Student: The target is a single-stranded DNA-binding protein from Chlamydiota, with this sequence: MVALNKVMIAGRLTRKPELRKTPNGASVTDLLIALNREFTTSAGEKQQEVCFVDVVVWGRLAENCTNHLDISSPVLVEGRLQLDVWEGKEGDKRCKLRVAAERVQFLEKLDRKNSQEENDALAESYVLN

The starting binder is an antibody Fv: VH: EVQLVQSGAEVKKPGESLKISCKGSGYTDTIYGIAWVRQMPGKGLEWMGMILPFLDIIIYSPSFQGQVTISADKSITTAYLQWSSLKASDTAMYYCARADPLKELALQYWGQGTLVTVSS VL: DIVMTQTPLSSPVTLGQPASISCRSSQSLLNYNYDYALSWLQQRPGQPPRLLIYKGDERFSGVPDRFSGSGAGTDFTLKISRVEAEDVGVYYCMQSLGNRATFGGGTKVEIK

Backbone model:
Amino acid sequence: MVALNKVMIAGRLTRKPELRKTPNGASVTDLLIALNREFTTSAGEKQQEVCFVDVVVWGRLAENCTNHLDISSPVLVEGRLQLDVWEGKEGDKRCKLRVAAERVQFLEKLDRKNSQEENDALAESYVLN
Amino acid sequence: EVQLVQSGAEVKKPGESLKISCKGSGYTDTIYGIAWVRQMPGKGLEWMGMILPFLDIIIYSPSFQGQVTISADKSITTAYLQWSSLKASDTAMYYCARADPLKELALQYWGQGTLVTVSS
Amino acid sequence: DIVMTQTPLSSPVTLGQPASISCRSSQSLLNYNYDYALSWLQQRPGQPPRLLIYKGDERFSGVPDRFSGSGAGTDFTLKISRVEAEDVGVYYCMQSLGNRATFGGGTKVEIK
Repeated sequence: MVALNKVMIAGRLTRKPELRKTPNGASVTDLLIALNREFTTSAGEKQQEVCFVDVVVWGRLAENCTNHLDISSPVLVEGRLQLDVWEGKEGDKRCKLRVAAERVQFLEKLDRKNSQEENDALAESYVLN
Repeated sequence: EVQLVQSGAEVKKPGESLKISCKGSGYTDTIYGIAWVRQMPGKGLEWMGMILPFLDIIIYSPSFQGQVTISADKSITTAYLQWSSLKASDTAMYYCARADPLKELALQYWGQGTLVTVSS
Repeated sequence: DIVMTQTPLSSPVTLGQPASISCRSSQSLLNYNYDYALSWLQQRPGQPPRLLIYKGDERFSGVPDRFSGSGAGTDFTLKISRVEAEDVGVYYCMQSLGNRATFGGGTKVEIK
């Protein structure tokens, strides 16, 4: 496996995803996911940091995400890094690393009173790349 | 309309405790952070720290770590800044501001400020 | 901590003329998402600050288009194309790289 490009992240959505259509009719959505970690400084003090990651999701997976996810929804994303490049207002090159989702697992725990069928329907969603 | 309303001015003595508040309204999203900014009399702005209530994350400037406590009540969209023992050097205007994670934590909307005066 | 250095400290300008404020950081403000973590704020006399520019060059909602931001890496500029009386105040740059922010020392804009 000479060209490994694999990312696994778990975090919470920072906004409700909105479904978009490309001119060719393909479904796409963006997930902005907040990832936090705790660490201890060399001085022994506990600190936190947060990382915000853009995830692009295509096709039926995008439709599933927009139908079932909202702000604060916990997800696990498997995917690959993708560099998007564009030209800024002053003609300068801009770029952004994004995660192209291959699988999105919905991690929201359902109330024990919810039906078994609802839990099964929401267990996992993914797309193979 | 987005508004941040801070608690009123405080006059305190050194060694006393204090908790000031910042209540947000006019928006329904819970994603935003609340940052606290100090402005000492006649001086510039100092970023003290920020809370992201939806993640239960609090981030302090190194200069203010251990000097103050930042907290929030998620149910009422209110953030707090707290001292256990005030010093005369804490005399300043304290602002809260809403930080937008989608705009590199830019401070979009600001409270009116809370003047804290600490004197013997 | 990332140090932010603003110049000039004071910028007296004639009404209707341009003003330019410089901000230099001790390290690049390009984040891992390739956005610049740099904002510009205005504080009018006796008022709280307000946001003008975010991400180095994006104007915040409701900010007049006479305000513009530019720059890259460690060097950033706020321009006011035609200064109006209401533009009097202190302007601050702010970096927010790494979830922690620091401000520049401020630049006072005044009408001469």

Where does it sit?

Tutor: On a surface of strands and loops, where hydrophobic target residues such as V50 and F52 lie among charged ones. Binder residues are marked heavy or light and numbered sequentially along each chain; unmarked residues are the target's. All structures and outcomes here are computed predictions, untested by experiment.

Student: What is your verdict on light N99Q: a help, a hindrance, or neither?

Tutor: A predicted hindrance. Light N99 rests against V50 and hydrogen-bonds to its backbone. With the longer glutamine, the binder cannot be placed reliably, so a spacing problem is only a guess.

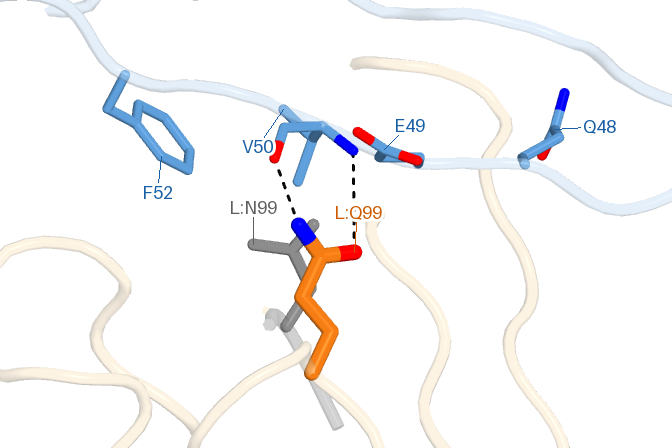
Light N99Q near target V50 and F52, with the old side chain gray, the new one orange and target residues blue. These views use one predicted model apiece and draw its polar contacts as dashes; only those that persist from model to model count as bonds in the text.

Student: Does heavy F54E improve affinity?

Tutor: Yes, predicted affinity improves greatly, and this becomes the baseline. The phenylalanine lies against T14, whereas glutamate hydrogen-bonds to S72. Heavy T30 and heavy I31 also gain hydrogen bonds to the T14 backbone, so removing the ring may let their loop settle closer.

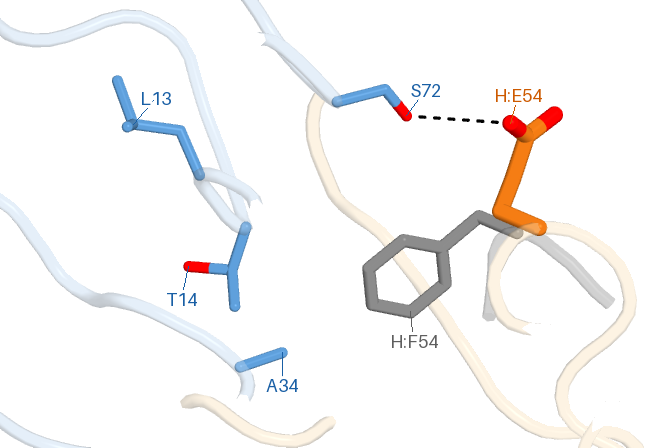
Heavy F54E beside target T14 and S72.

Student: Is heavy L55Y harmful or helpful to the complex?

Tutor: Very harmful, in the prediction. Tyrosine keeps leucine's contacts with R12 and A34 and adds a hydrogen bond to the L13 backbone. Those contacts don't explain the loss, though the ring may be too bulky here.

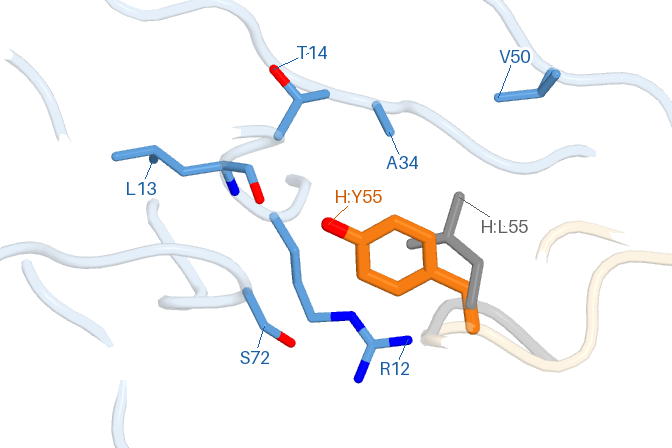
Heavy L55Y with target R12, L13 and A34.

Student: Is heavy I57L a help, a hindrance, or neither?

Tutor: Neither, as modelled. Both isomers sit against N36, Q48 and V50, so the position of the branch seems unimportant. The baseline keeps isoleucine.

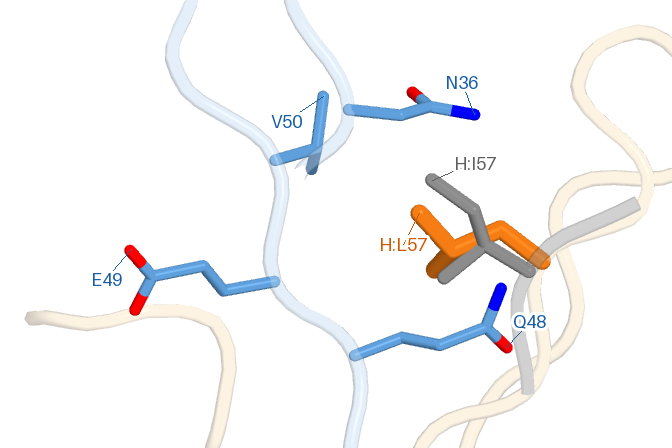
Heavy I57L with target N36, Q48 and V50.

Student: Can you tell me whether light N33E improves affinity?

Tutor: Predicted affinity drops. Glutamate still touches K96 but loses asparagine's hydrogen bond to D54, and the salt bridge from light D57 to R94 disappears too. Repulsion between the new carboxylate and D54 is a plausible cause.

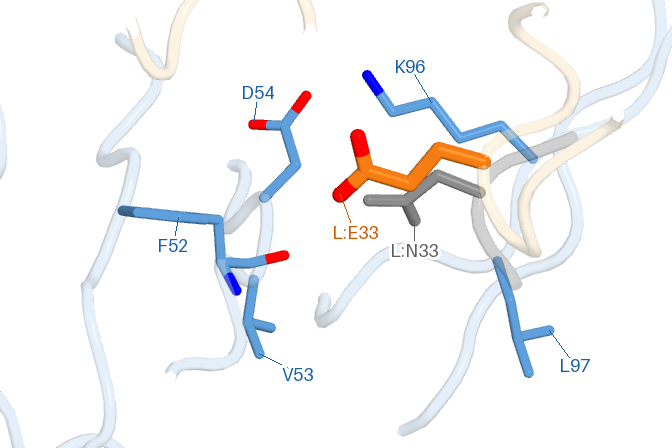
Light N33E near target D54 and K96.

Student: Is heavy L102M harmful or helpful?

Tutor: Roughly neutral in the prediction, so it is not kept. Leucine touches R15 and L32, while methionine touches only L32. That lost packing apparently counts for little.

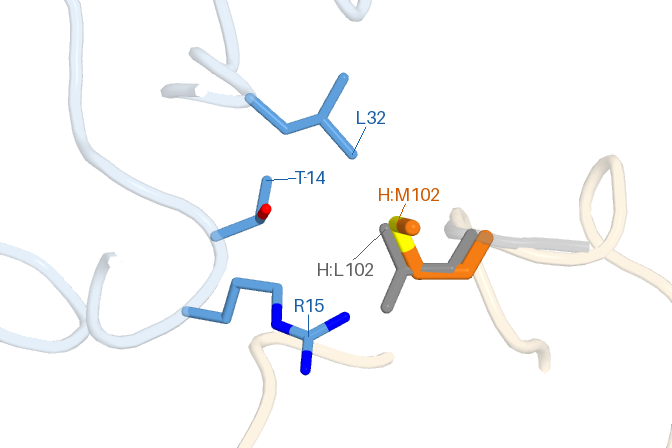
Heavy L102M beside target R15 and L32.

Student: What is the verdict on light R100Y?

Tutor: A computed hindrance. Arginine hydrogen-bonds to Q47, but tyrosine finds no lasting partner, and neighbouring light N99 loses its hold on V50. A new contact between heavy L105 and F52 apparently cannot compensate.

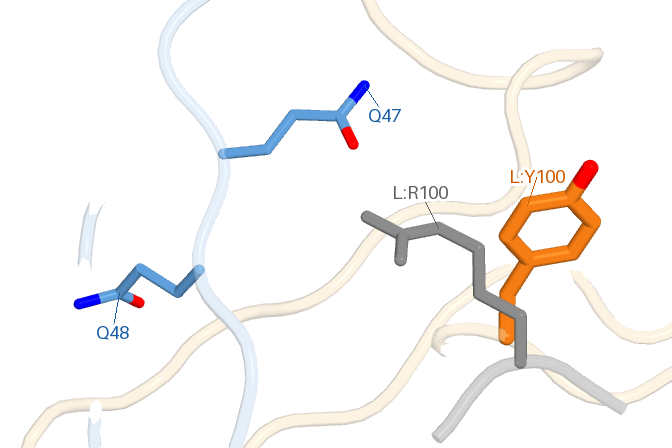
Light R100Y with target Q47 and Q48.

Student: Does affinity improve with heavy L102D?

Tutor: Yes, modelled affinity improves, making this the baseline. Aspartate keeps the L32 contact and forms a salt bridge with R15, which leucine merely lies against. Matching that charge probably explains the gain. Heavy L105 also meets F52 and light Y34 reaches L83, although light K55 comes near the like-charged K96.

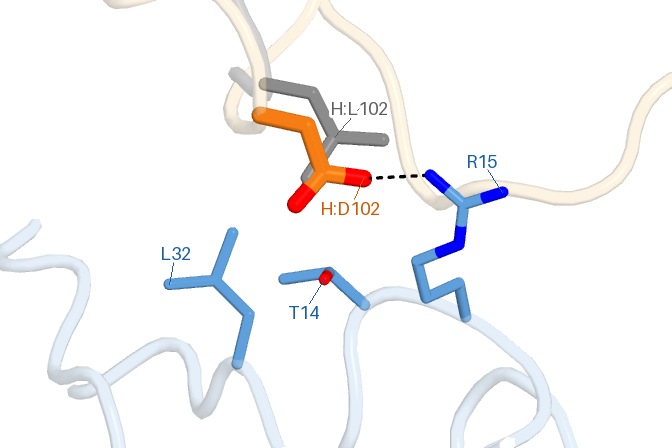
Heavy L102D beside target R15 and L32.

Student: Does heavy D100E harm or help the complex?

Tutor: Neither; it is predicted to be about neutral. Neither acid holds a consistent target contact in this design, and the baseline keeps aspartate.

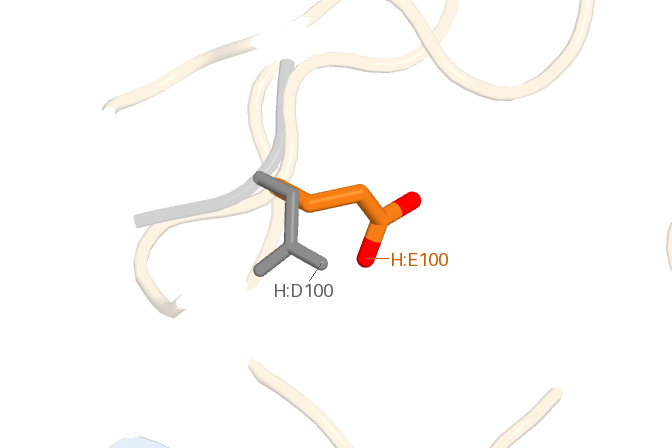
Heavy D100E, with no target residue close enough to draw.

Student: Is light Y34M a help, a hindrance, or neither?

Tutor: A hindrance, as computed. Tyrosine lies across L83, C95 and K96. The slimmer methionine misses L83 and gains nothing in return, which may account for the drop.

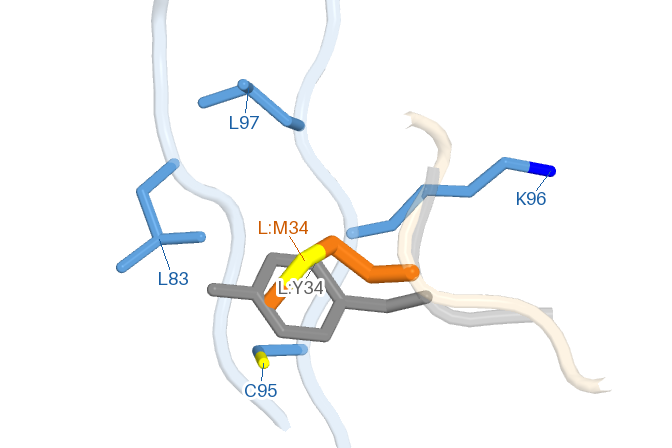
Light Y34M with target L83, C95 and K96.

Student: Do heavy L52R and light Y34V together improve affinity?

Tutor: No, expected affinity drops sharply. In the baseline, heavy L52 grazes V50 and F52, and light Y34 covers L83, C95 and K96. The new design has no dependable placement, so its contacts are unknown. A charge beside hydrophobic residues could hurt, as could losing the ring, but neither mutation can be singled out.

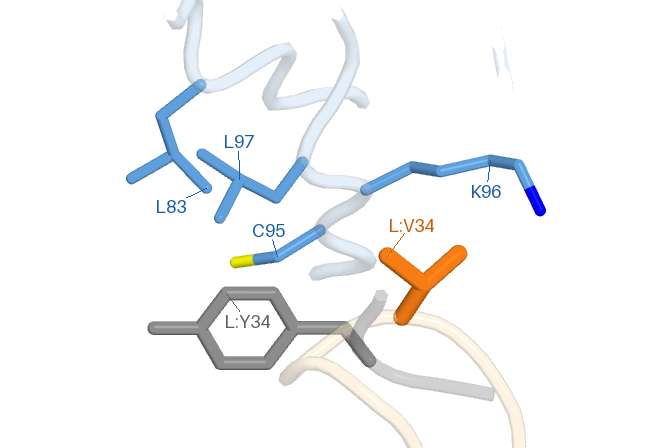
Light Y34V overlaid on the earlier design's pose, near target L83, C95 and K96.

Student: Is heavy L52I with light Y34G harmful or helpful?

Tutor: Helpful, by prediction, and both enter the baseline. Isoleucine only brushes V50 and F52, as leucine does. Glycine gives up the tyrosine's packing, but its backbone hydrogen-bonds to R94 and to the backbone of C95. Light Y32 trades its C51 contact for backbone pairing with L97, and light L30 reaches R94, while heavy L55 loses A34 and N36. Glycine may let the loop lie along the target strand, though the two mutations are not tested separately.

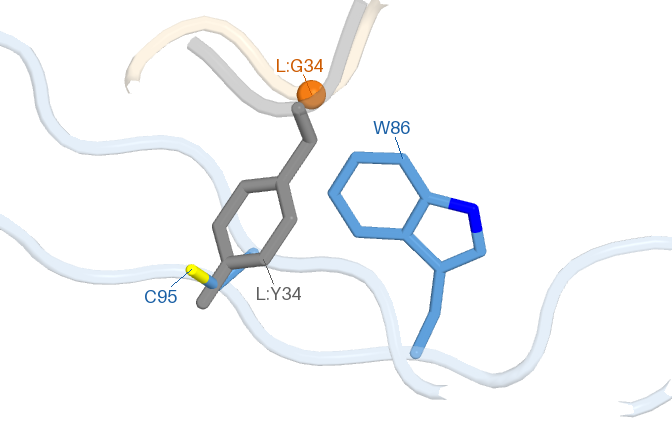
Light Y34G near target W86 and C95, with the earlier binder overlaid on this design's pose.

Student: What is your verdict on heavy I58H with heavy P101I?

Tutor: Neither help nor hindrance is predicted, and the baseline stands. Histidine keeps the backbone hydrogen bond to Q48 and adds one from its side chain, while isoleucine takes proline's place against F52. Either both matter little or their effects cancel.

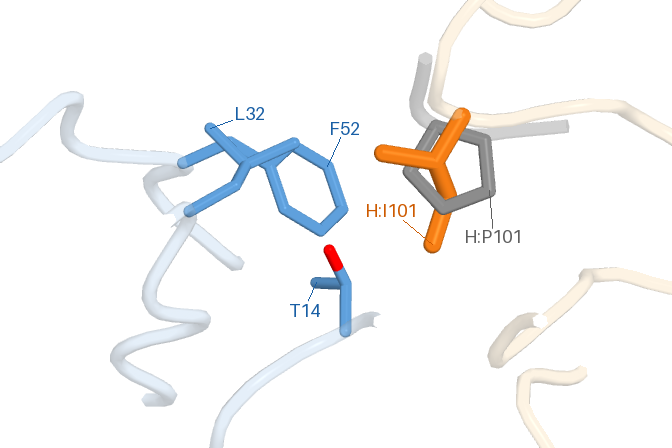
Heavy P101I with target T14, L32 and F52.

Student: On the present baseline, does heavy D100E improve affinity?

Tutor: Yes, predicted affinity improves, and the mutation is carried forward. Here the aspartate has a salt bridge with R15, which glutamate hardly reaches. Heavy D102 also loses packing against R15, and light Y32 its hydrogen bond to F52. In exchange, heavy L55 regains A34 and heavy P101 meets T14. These contacts don't clearly explain the gain, but a mutation's effect evidently depends on the rest of the design.

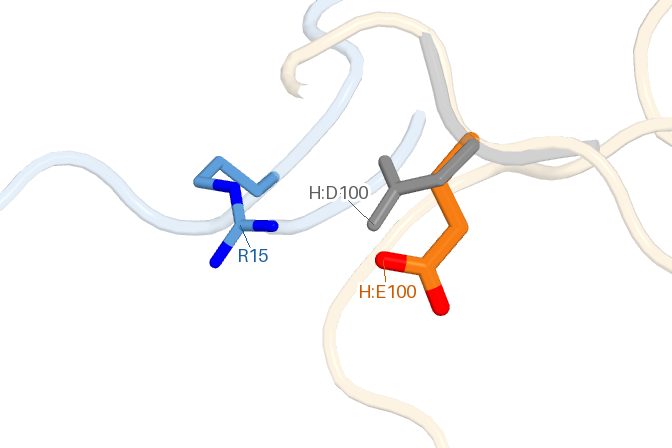
Heavy D100E beside target R15.

Student: Are heavy L55V and light L30V together harmful or helpful?

Tutor: Harmful, as modelled. Heavy V55 keeps R12 and gains a backbone hydrogen bond to N36 but loses A34, while light V30 lets go of R94. Light-chain contacts with E90 and D92 vanish too. Valine may be too short at either position or both.

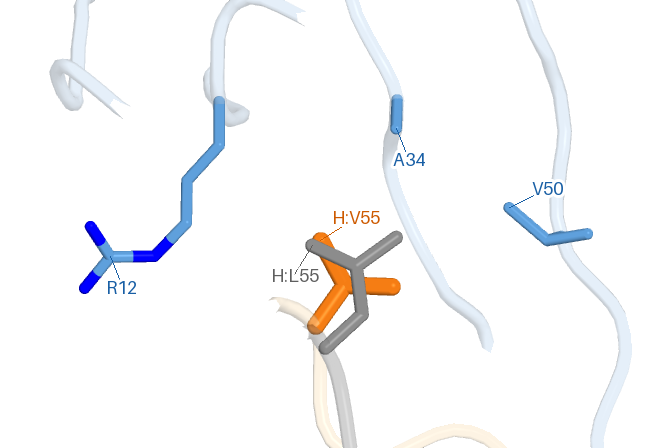
Heavy L55V with target R12, A34 and V50.

Student: Is heavy I58M a help, a hindrance, or neither?

Tutor: Neither, really, in the prediction, so isoleucine stays. Both residues hydrogen-bond to Q48 through their backbone, which probably leaves the side chain free to vary.

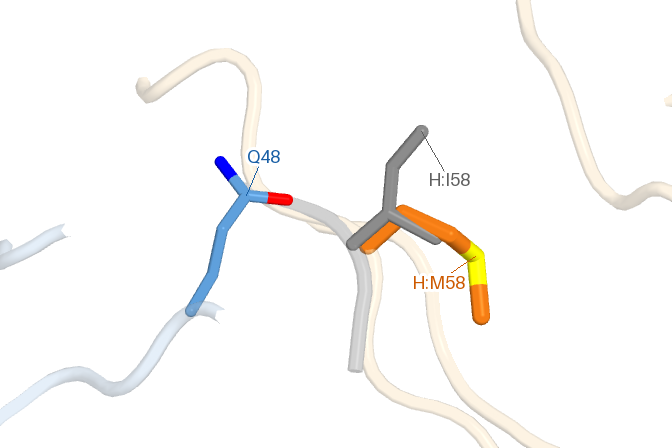
Heavy I58M beside target Q48.

Student: Which design is best overall?

Tutor: The one carrying heavy L52I, F54E, D100E and L102D with light Y34G. It is predicted to bind far better than the start, with a confidently modelled interface. Its sequence is: VH: EVQLVQSGAEVKKPGESLKISCKGSGYTDTIYGIAWVRQMPGKGLEWMGMIIPELDIIIYSPSFQGQVTISADKSITTAYLQWSSLKASDTAMYYCARAEPDKELALQYWGQGTLVTVSS VL: DIVMTQTPLSSPVTLGQPASISCRSSQSLLNYNGDYALSWLQQRPGQPPRLLIYKGDERFSGVPDRFSGSGAGTDFTLKISRVEAEDVGVYYCMQSLGNRATFGGGTKVEIK

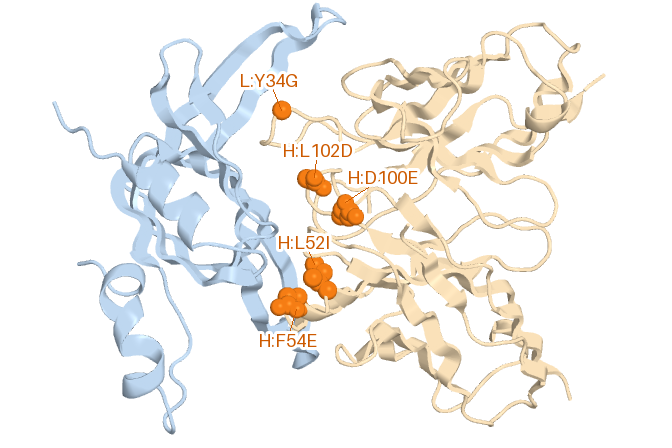
The whole final complex, with the target pale blue, the binder pale orange and side chains that differ from the start as orange spheres.

Student: So what does this target want from a binder?

Tutor: On the heavy chain, the predictions favor acids with specific partners: glutamate at heavy 54 for S72, and aspartate at heavy 102 for R15. Glutamate at heavy 100 helps only once heavy I52 and light G34 are present. Moderately sized hydrophobic residues supply the packing, with heavy L55 against R12 and A34, isoleucine or leucine at heavy 57 against V50, and heavy P101 and L105 against F52. Heavy 58 works through its backbone and tolerates change.

On the light chain, they favor hydrogen bonds to the target's backbone: light N99 to V50, light Y32 to L97, and light G34, tested only alongside heavy I52, to C95. They also favor keeping light N33 and light R100.

They argue against tyrosine at heavy 55 or light 100, glutamate at light 33 near D54, glutamine at light 99 and methionine at light 34. The same goes for two pairings: heavy R52 with light V34, and valines at both heavy 55 and light 30.